# An antibody interface with the helices of an IDEAL domain

A helical surface that mixes aromatic and aliphatic side chains with charged ones poses a problem of desolvation: a binder must cover the nonpolar groups without stranding the polar ones away from water. The IDEAL domain-containing protein of Anaerobacillus presented such a surface to a series of antibody Fv variants. Every binding outcome here came from a predicted interface score, and the structures too were computed rather than measured.

Target sequence: MEKFMINKKMLRKLSLMNNHREPSVEILDSLYAQMFLEVSIYRFQTSKLQKEIDHALKNGNKEEFAKLAEKYNEILFKYKDGIKFSKKGFELTIDLEEYVL

Starting Fv: VH: EVQLLESGGGVVQPGGSLRLSCAASGFTLGKYLMNWVRQAPGRGLEWVSAIAWNDDKTYYADSVKGRFTISRDNSKNTLYLQMNSLRAEDTAVYYCAKALIYIPGRKYIGPFDYWGQGTLVTVSS VL: DIVMTQSPLSLPVTPGEPASISCRSSQSLRFNDYYSALDWYLQKPGQSPQLLIYLGSFRASGVPDRFSGSGSGTDFTLKISRVEAEDVGVYYCMQSLQLPATFGQGTRLEIK

Computed backbone of the complex, before any changes:
């Protein structure tokens, strides 16, 4: 299992939909569990593709390299606006790691 | 068949503005890193600007930063370059170019596999 | 910015003879153990640039086998095994490792 950590850059916003109230520990735990699962899936997919891209390059396979690069970009595009989670009127938006050229 | 067709070049006075267009066909422009590259008369190639798959990821050469704005309209499959505060040194043929392979997380911009025919911008008094 | 330096800047060649163009970068273009982000373009007279070679050695679609690219890190070479009349034009190397993309000054290949 690859070690995975959620950092401050991944957290964008926790919205309190019930004004003047903090979410309960149970609500927070549920939101963070959902967040951890989705972020873990995302990072697993992108890490796997990065390894496959490196393998295609190692073998000089330019066609497979181009195909894998397209898949990688499709995943990044799918999640370009982050992922939103909500529970009992509370909302958490996760801004996935930015991609810079 | 991939094609890129630039338009909007012309003669303009220093300090003026122009907007270049690049109409794309044969591929979905929004899925690729799109670039503007210019070539001053009798000179080499100079990269000017790029836009990734969303409008928040735009990039500019230092020589044009703050004056030029790259954008695109995915519904028209068209790339734009808004050029403001034009200077004599901006005189060039402007090409749009498509990256073949683009891997943003690995800091690789890929080669430019297709280029338009170019459009001439002349900035003179 | 990564500075790209080409030599020679002018290359007169007899048809049928080999030609070689050098490109050097101010810093390593290696992005993994196997490949460097170095591309070659040809701009024929009156035309737009066209891609010849990418990642140092991959030939673009439709590019004849007489064109080959080699080198890694900071030193790269484009070779034409037998120059033909249609090869006349200006050859540019470009680094594709990072933005701003940067080009060499160009090598003008002419038939003497």
């Amino acid at each position: 299992m690859e070690k995975f950590m959620i950092n401050k850059k991944m957290l964008r916003k926790l919205s309190l939909m019930n004004n003047h109230r903090e979410p309960s520990v149970e609500i927070l735990d549920s939101l963070y569990a959902q967040m951890f699962l989705e972020v873990s899936i995302y990072r697993f997919q992108t890490s796997k593709l990065q390894k496959e891209i490196d393998h295609a390059l190692k073998n000089g396979n330019k066609e497979e390299f181009a195909k894998l690069a397209e898949k990688y970009n499709e995943i990044l595009f799918k999640y370009k606006d982050g992922i939103k989670f909500s529970k009992k009127g509370f909302e958490l938006t996760i801004d996935l790691e930015e991609y810079v050229l | 068949e991939v094609q890129l067709l630039e338009s909007g070049g012309g003669v303009v006075q220093p300090g003026g503005s122009l907007r270049l267009s690049c109409a794309a066909s044969g591929f979905t422009l929004g899925k690729y890193l799109m670039n503007w590259v210019r070539q001053a008369p009798g000179r080499g190639l100079e990269w000017v600007s790029a836009i990734a798959w969303n409008d928040d990821k735009t990039y500019y050469a230092d020589s044009v930063k703050g004056r030029f704005t790259i954008s695109r309209d995915n519904s028209k499959n068209t790339l734009y370059l808004q050029m403001n505060s034009l200077r004599a040194e901006d005189t060039a043929v402007y090409y749009c170019a498509k990256a073949l392979i683009y891997i943003p997380g690995r800091k690789y911009i890929g080669p430019f596999d297709y280029w338009g025919q170019g459009t001439l911008v002349t900035v003179s008094s | 910015d990564i500075v790209m330096t080409q030599s020679p800047l002018s290359l007169p060649v007899t048809p049928g003879e080999p030609a070689s163009i050098s490109c050097r970068s101010s810093q390593s273009l290696r992005f993994n153990d196997y490949y460097s982000a170095l591309d070659w373009y040809l701009q024929k007279p009156g035309q737009s640039p066209q891609l010849l070679i990418y990642l140092g050695s991959f030939r673009a679609s439709g590019v004849p086998d007489r064109f080959s690219g080699s080198g890694s890190g900071t030193d790269f070479t484009l070779k034409i095994s037998r120059v033909e009349a249609e090869d006349v034009g200006v050859y540019y190397c470009m680094q594709s490792l990072q933005l701003p993309a940067t080009f060499g000054q160009g090598t003008r290949l002419e038939i003497k």

Residues were numbered sequentially along each chain, without an antibody numbering scheme. Each variant was compared with the parent sequence, meaning the best design at that point.

## The aromatic face and its polar margins

The first variant combined valine in place of heavy-chain Ile103, tryptophan in place of light-chain Tyr35 and isoleucine in place of light-chain Leu55, and it underperformed in silico. The original residues had rested on target Tyr72, Leu57 and Phe65, respectively. The variant could not be placed reliably on the target, so contacts offered no explanation, and all three substitutions were dropped.

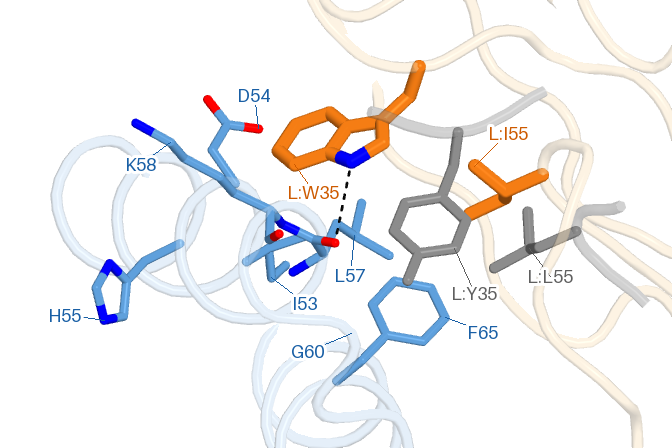
Tryptophan in place of light-chain Tyr35 and isoleucine in place of light-chain Leu55 near target Leu57 and Phe65, with old side chains gray, new ones orange and target residues blue. The close-ups each come from a single predicted structure, whose polar contacts are dashed; the discussion ignores those that don't recur across predictions.

Valine in place of heavy-chain Trp53 was predicted to stabilize the complex and was carried forward. The smaller side chain still met target Leu76 and Phe77 but no longer reached Lys80. Elsewhere in the heavy chain, Lys31 gained a salt bridge to target Glu74 and Leu100 a backbone hydrogen bond to target Asn73, while Ile101 left target Phe65. Removing the bulky indole may have let the neighboring loops settle more favorably.

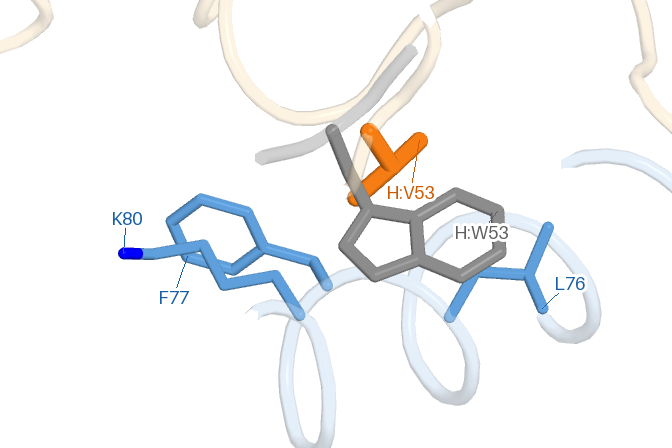
Valine in place of heavy-chain Trp53 near target Leu76, Phe77 and Lys80, with the old binder overlaid on the new pose.

With valine in place of heavy-chain Lys31, computed binding went down. Valine touched target Asn73, Glu74 and Phe77 but could not reproduce lysine's ion pair with Glu74. That loss apparently outweighed a new salt bridge between heavy-chain Lys57 and target Glu97, and Lys31 stayed.

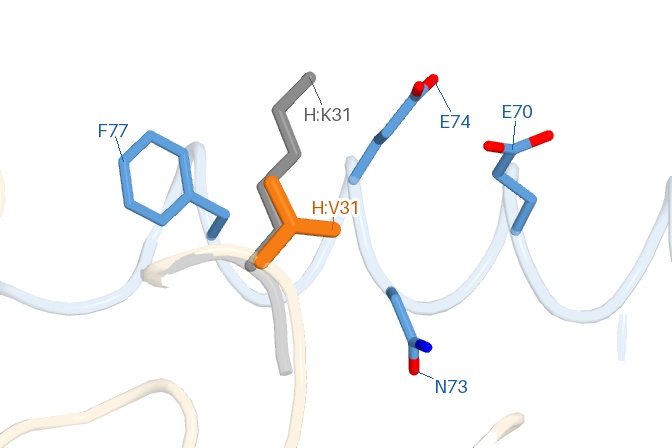
Valine in place of heavy-chain Lys31 beside target Asn73, Glu74 and Phe77.

Glutamate in place of heavy-chain Gly105 outperformed the parent sequence in silico and was retained. Glycine had made no lasting contact, whereas glutamate hydrogen-bonded to target Tyr72 and lay against Val100 and Leu101. Heavy-chain Arg106 also gained a hydrogen bond to target Gln50, although heavy-chain Asn54 lost touch with target Lys80. The benefit plausibly came from offering an acceptor to the tyrosine hydroxyl while covering more surface.

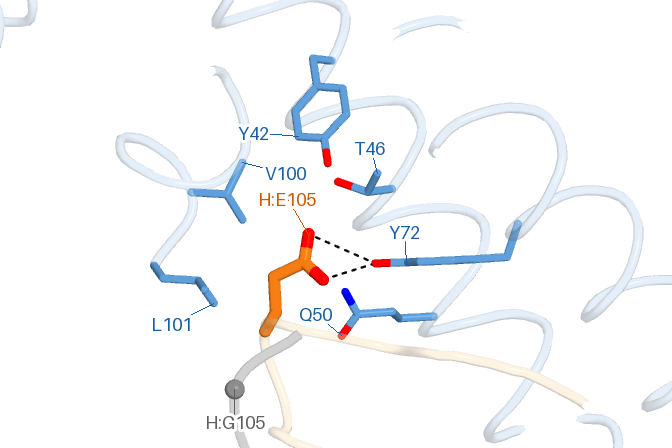
Glutamate in place of heavy-chain Gly105 among target Tyr42, Tyr72, Val100 and Leu101.

## The loops flanking the helices

Arginine in place of light-chain Phe58 was expected to give a much weaker binder and was not kept. The phenyl ring had covered target Leu57, Gly60 and Lys62. Arginine held only Leu57, adding a hydrogen bond to its backbone, and light-chain Phe31 lost contact with that leucine. A flexible cation was probably a poor replacement for a ring lying across this turn, especially beside a lysine.

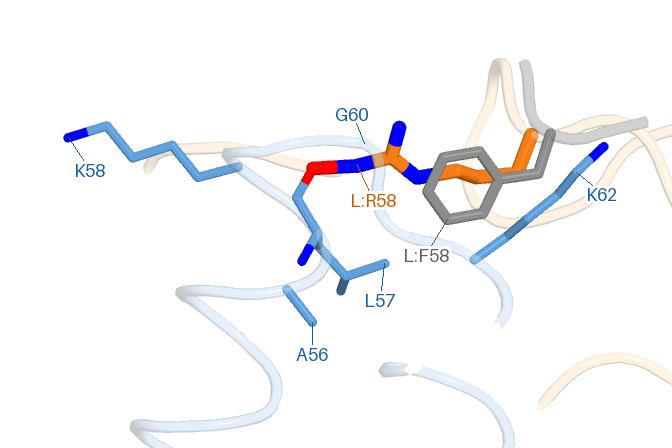
Arginine in place of light-chain Phe58 near target Leu57, Gly60 and Lys62.

Arginine in place of heavy-chain Asp55 raised computed binding and entered the parent sequence. Aspartate had lacked a steady partner, but arginine formed a backbone-to-backbone hydrogen bond with target Lys80 and leaned on Asp81. Heavy-chain Tyr32 reached target Glu70 and heavy-chain Glu105 hydrogen-bonded to target Tyr42, while heavy-chain Lys57 lost a salt bridge to target Asp95. Removing a negative charge near two target aspartates may have eased the loop's approach.

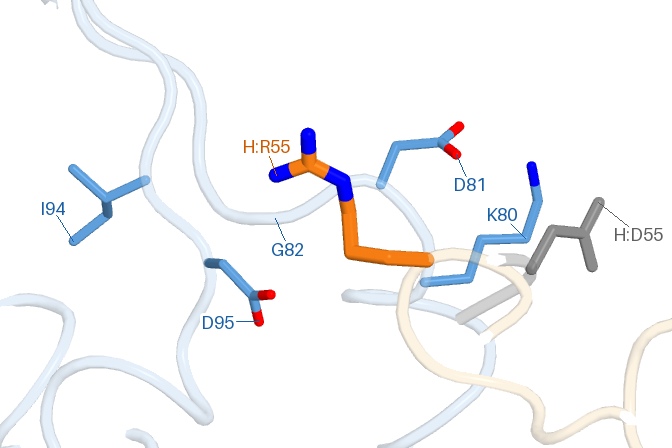
Arginine in place of heavy-chain Asp55 near target Lys80, Asp81 and Asp95, with the old binder overlaid on the new pose.

Threonine in place of light-chain Asn32 left computed binding essentially unchanged. Asparagine's hydrogen bond to target Asp54 gave way to glancing contact with Asp54 and Leu57, and heavy-chain Tyr102 parted from target Leu76. The bond seemed to contribute little, perhaps because water could replace it. Asparagine remained.

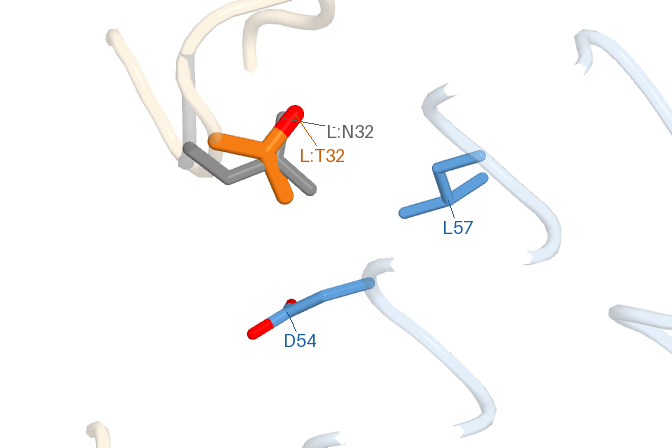
Threonine in place of light-chain Asn32 beside target Asp54 and Leu57.

The variant with tyrosine in place of light-chain Phe58 was about level with the parent sequence by the score and did not replace it. Like arginine, tyrosine hydrogen-bonded to the backbone of target Leu57, and light-chain Phe31 again lost its contact. Tyrosine, however, still covered target Gly60 and Lys62, which pointed to ring packing across the turn as the important feature.

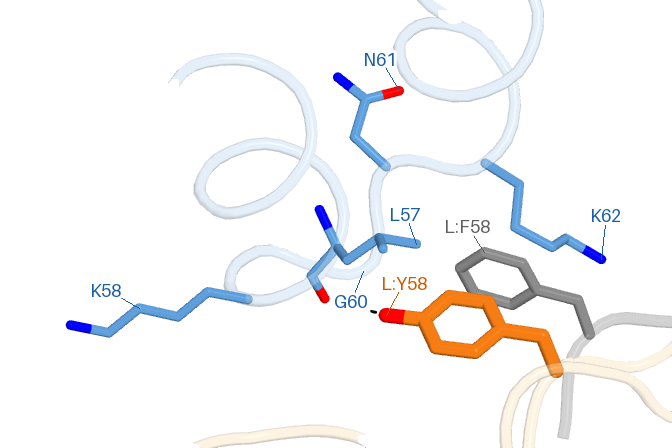
Tyrosine in place of light-chain Phe58 near target Leu57, Gly60 and Lys62.

Glutamine in place of heavy-chain Gly30 made no appreciable difference in silico and was set aside. Glycine had only grazed target Phe77, whereas glutamine lay against both Phe77 and Lys80. The cost of ordering a flexible side chain may have cancelled the added contact.

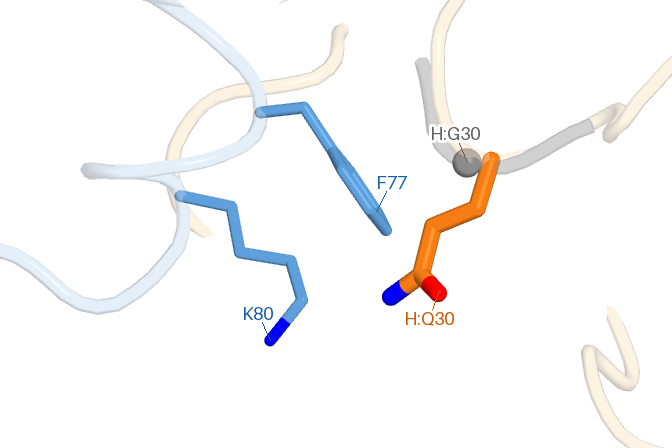
Glutamine in place of heavy-chain Gly30 beside target Phe77 and Lys80.

## Side chains along the paired helices

Threonine in place of heavy-chain Ile103 was inferior by the score, so isoleucine stayed. Isoleucine had spanned target Gln50 and Tyr72, but threonine reached only Tyr72. This position appeared to favor a longer, nonpolar side chain, a reading compatible with the earlier variant containing valine, though not tested separately there.

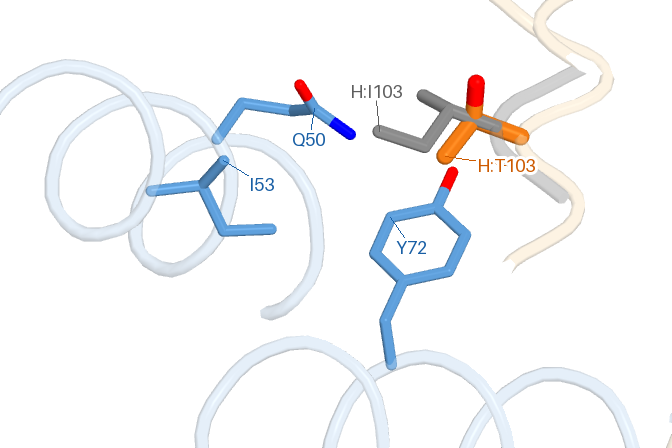
Threonine in place of heavy-chain Ile103 among target Gln50, Ile53 and Tyr72.

Tyrosine in place of heavy-chain Lys31 was predicted to destabilize the complex and was discarded. Packing against target Glu74 and Phe77 survived, but the salt bridge did not. Heavy-chain Tyr32 and Tyr102 also lost their respective contacts with target Glu70 and Leu76. Together with the valine result at position 31, this suggested that neutral packing could not replace the positive charge.

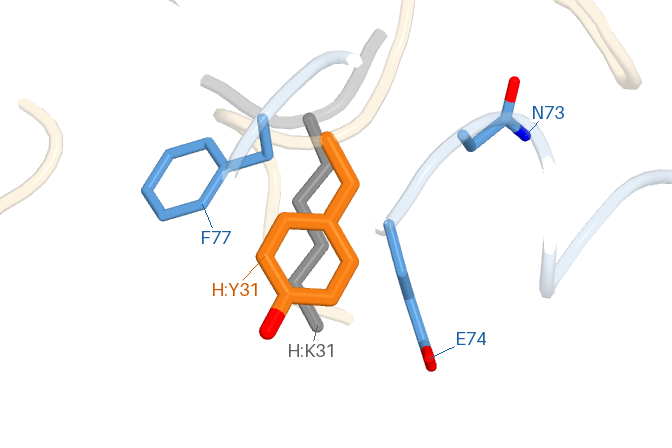
Tyrosine in place of heavy-chain Lys31 beside target Asn73, Glu74 and Phe77.

When glycine in place of heavy-chain Tyr32 was combined with tyrosine in place of light-chain Leu55 and serine in place of light-chain Arg59, computed binding fell sharply. Light-chain position 55 still touched target Leu57 and Phe65, and position 59 kept its backbone hydrogen bond to target Lys62. Glycine, however, gave up tyrosine's hydrogen bond to target Glu70 and its packing against Glu70 and Asn73. That loss was a plausible cause, unrelieved by new contacts elsewhere, but no substitution was isolated and none was kept.

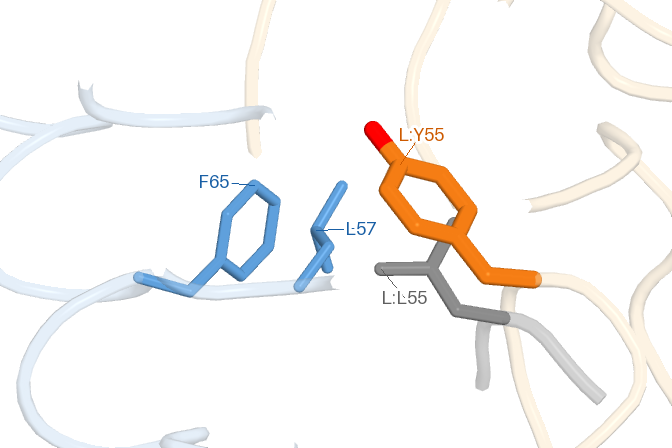
Tyrosine in place of light-chain Leu55 near target Leu57 and Phe65.

Isoleucine in place of light-chain Phe31 was predicted to be roughly neutral, and the parent sequence stood. Phenylalanine had touched target Leu57, while isoleucine found no steady partner. The contact may have been dispensable because other light-chain residues also covered that leucine.

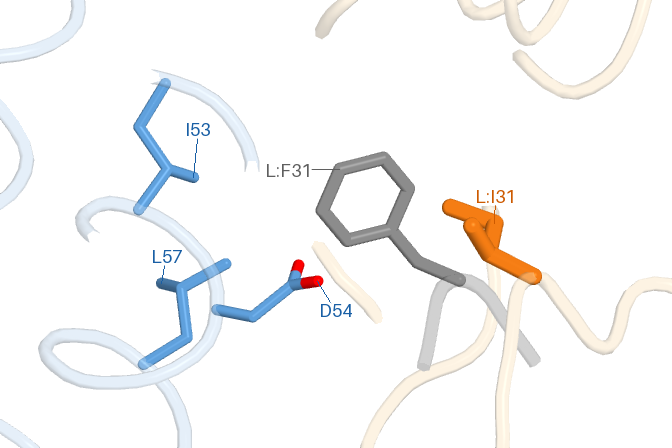
Isoleucine in place of light-chain Phe31 near target Ile53, Asp54 and Leu57.

A variant with serine in place of heavy-chain Arg55, leucine in place of heavy-chain Ile101 and arginine in place of light-chain Tyr35 was superior by the score and became the parent sequence. Serine preserved the backbone bond to target Lys80 and exchanged contact with Asp81 for a hydrogen bond to Asp95. Leucine added target Phe65 to the existing contacts with Ala69 and Tyr72, and arginine rested on target Leu57 as tyrosine had. Light-chain Phe31 and Phe58 also reached target Ile53 and Phe65, respectively. Fuller nonpolar packing may have helped, although no single substitution could be credited.

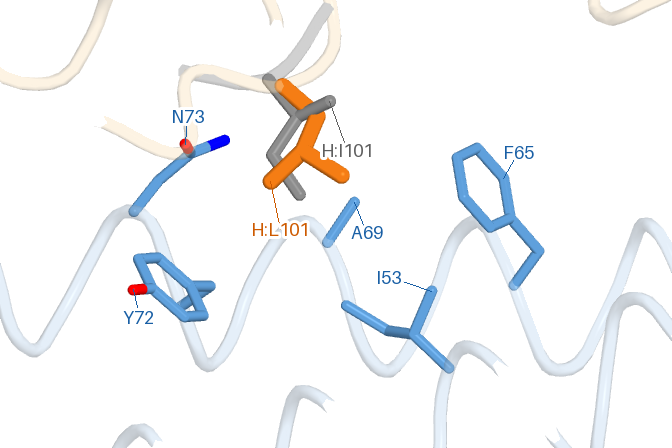
Leucine in place of heavy-chain Ile101 among target Phe65, Ala69 and Tyr72.

With glutamate in place of light-chain Phe31, computed binding scarcely moved, and the substitution was not adopted. Packing against target Ile53 and Leu57 disappeared, and the new carboxylate sat near the like charge of target Asp54, which light-chain Tyr34 now touched. The contacts did not readily explain this tolerance.

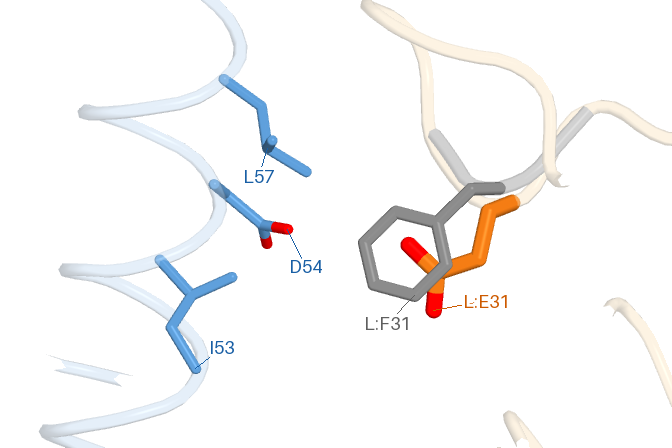
Glutamate in place of light-chain Phe31 near target Ile53, Asp54 and Leu57.

## The interface as a whole

The best design differed from the start by heavy-chain Val53, Ser55, Leu101 and Glu105 and light-chain Arg35. It was expected to be a far stronger binder than the starting Fv, and its interface was modelled with confidence.

Final Fv: VH: EVQLLESGGGVVQPGGSLRLSCAASGFTLGKYLMNWVRQAPGRGLEWVSAIAVNSDKTYYADSVKGRFTISRDNSKNTLYLQMNSLRAEDTAVYYCAKALLYIPERKYIGPFDYWGQGTLVTVSS VL: DIVMTQSPLSLPVTPGEPASISCRSSQSLRFNDYRSALDWYLQKPGQSPQLLIYLGSFRASGVPDRFSGSGSGTDFTLKISRVEAEDVGVYYCMQSLQLPATFGQGTRLEIK

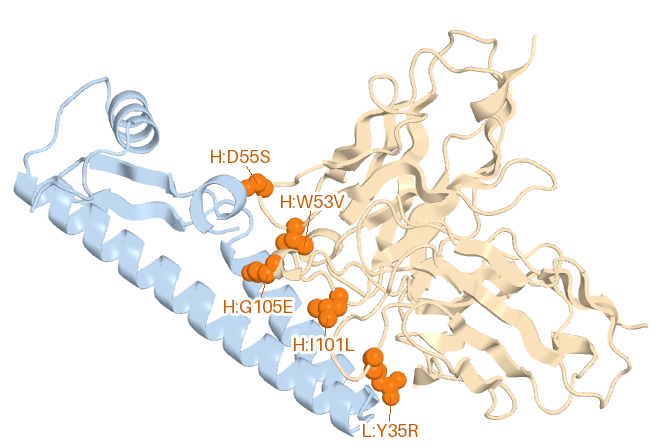
The whole final complex, with the target pale blue, the binder pale orange and side chains that differ from the start as orange spheres.

At the center of the site, the predictions favored aliphatic side chains against the target's rings: heavy-chain Leu101 on target Phe65 and Tyr72, heavy-chain Ile103 between target Gln50 and Tyr72, and a compact heavy-chain Val53 on target Leu76 and Phe77. Over the target's Gly60 turn, they favored phenylalanine or tyrosine at light-chain position 58.

Around this center, they favored an acceptor at heavy-chain position 105 for target Tyr42 and Tyr72, and a nonacidic residue at heavy-chain position 55 whose backbone paired with target Lys80. Lysine was preferred at heavy-chain position 31, although its salt bridge to target Glu74 was absent from the final model, and heavy-chain Tyr32 was probably worth preserving opposite target Glu70. Heavy-chain position 30 and light-chain positions 31 and 32 tolerated the substitutions tried. By these predictions, the choices to avoid were arginine at light-chain position 58 and, in the heavy chain, a bulky indole at 53, a neutral residue at 31 and a short polar one at 103.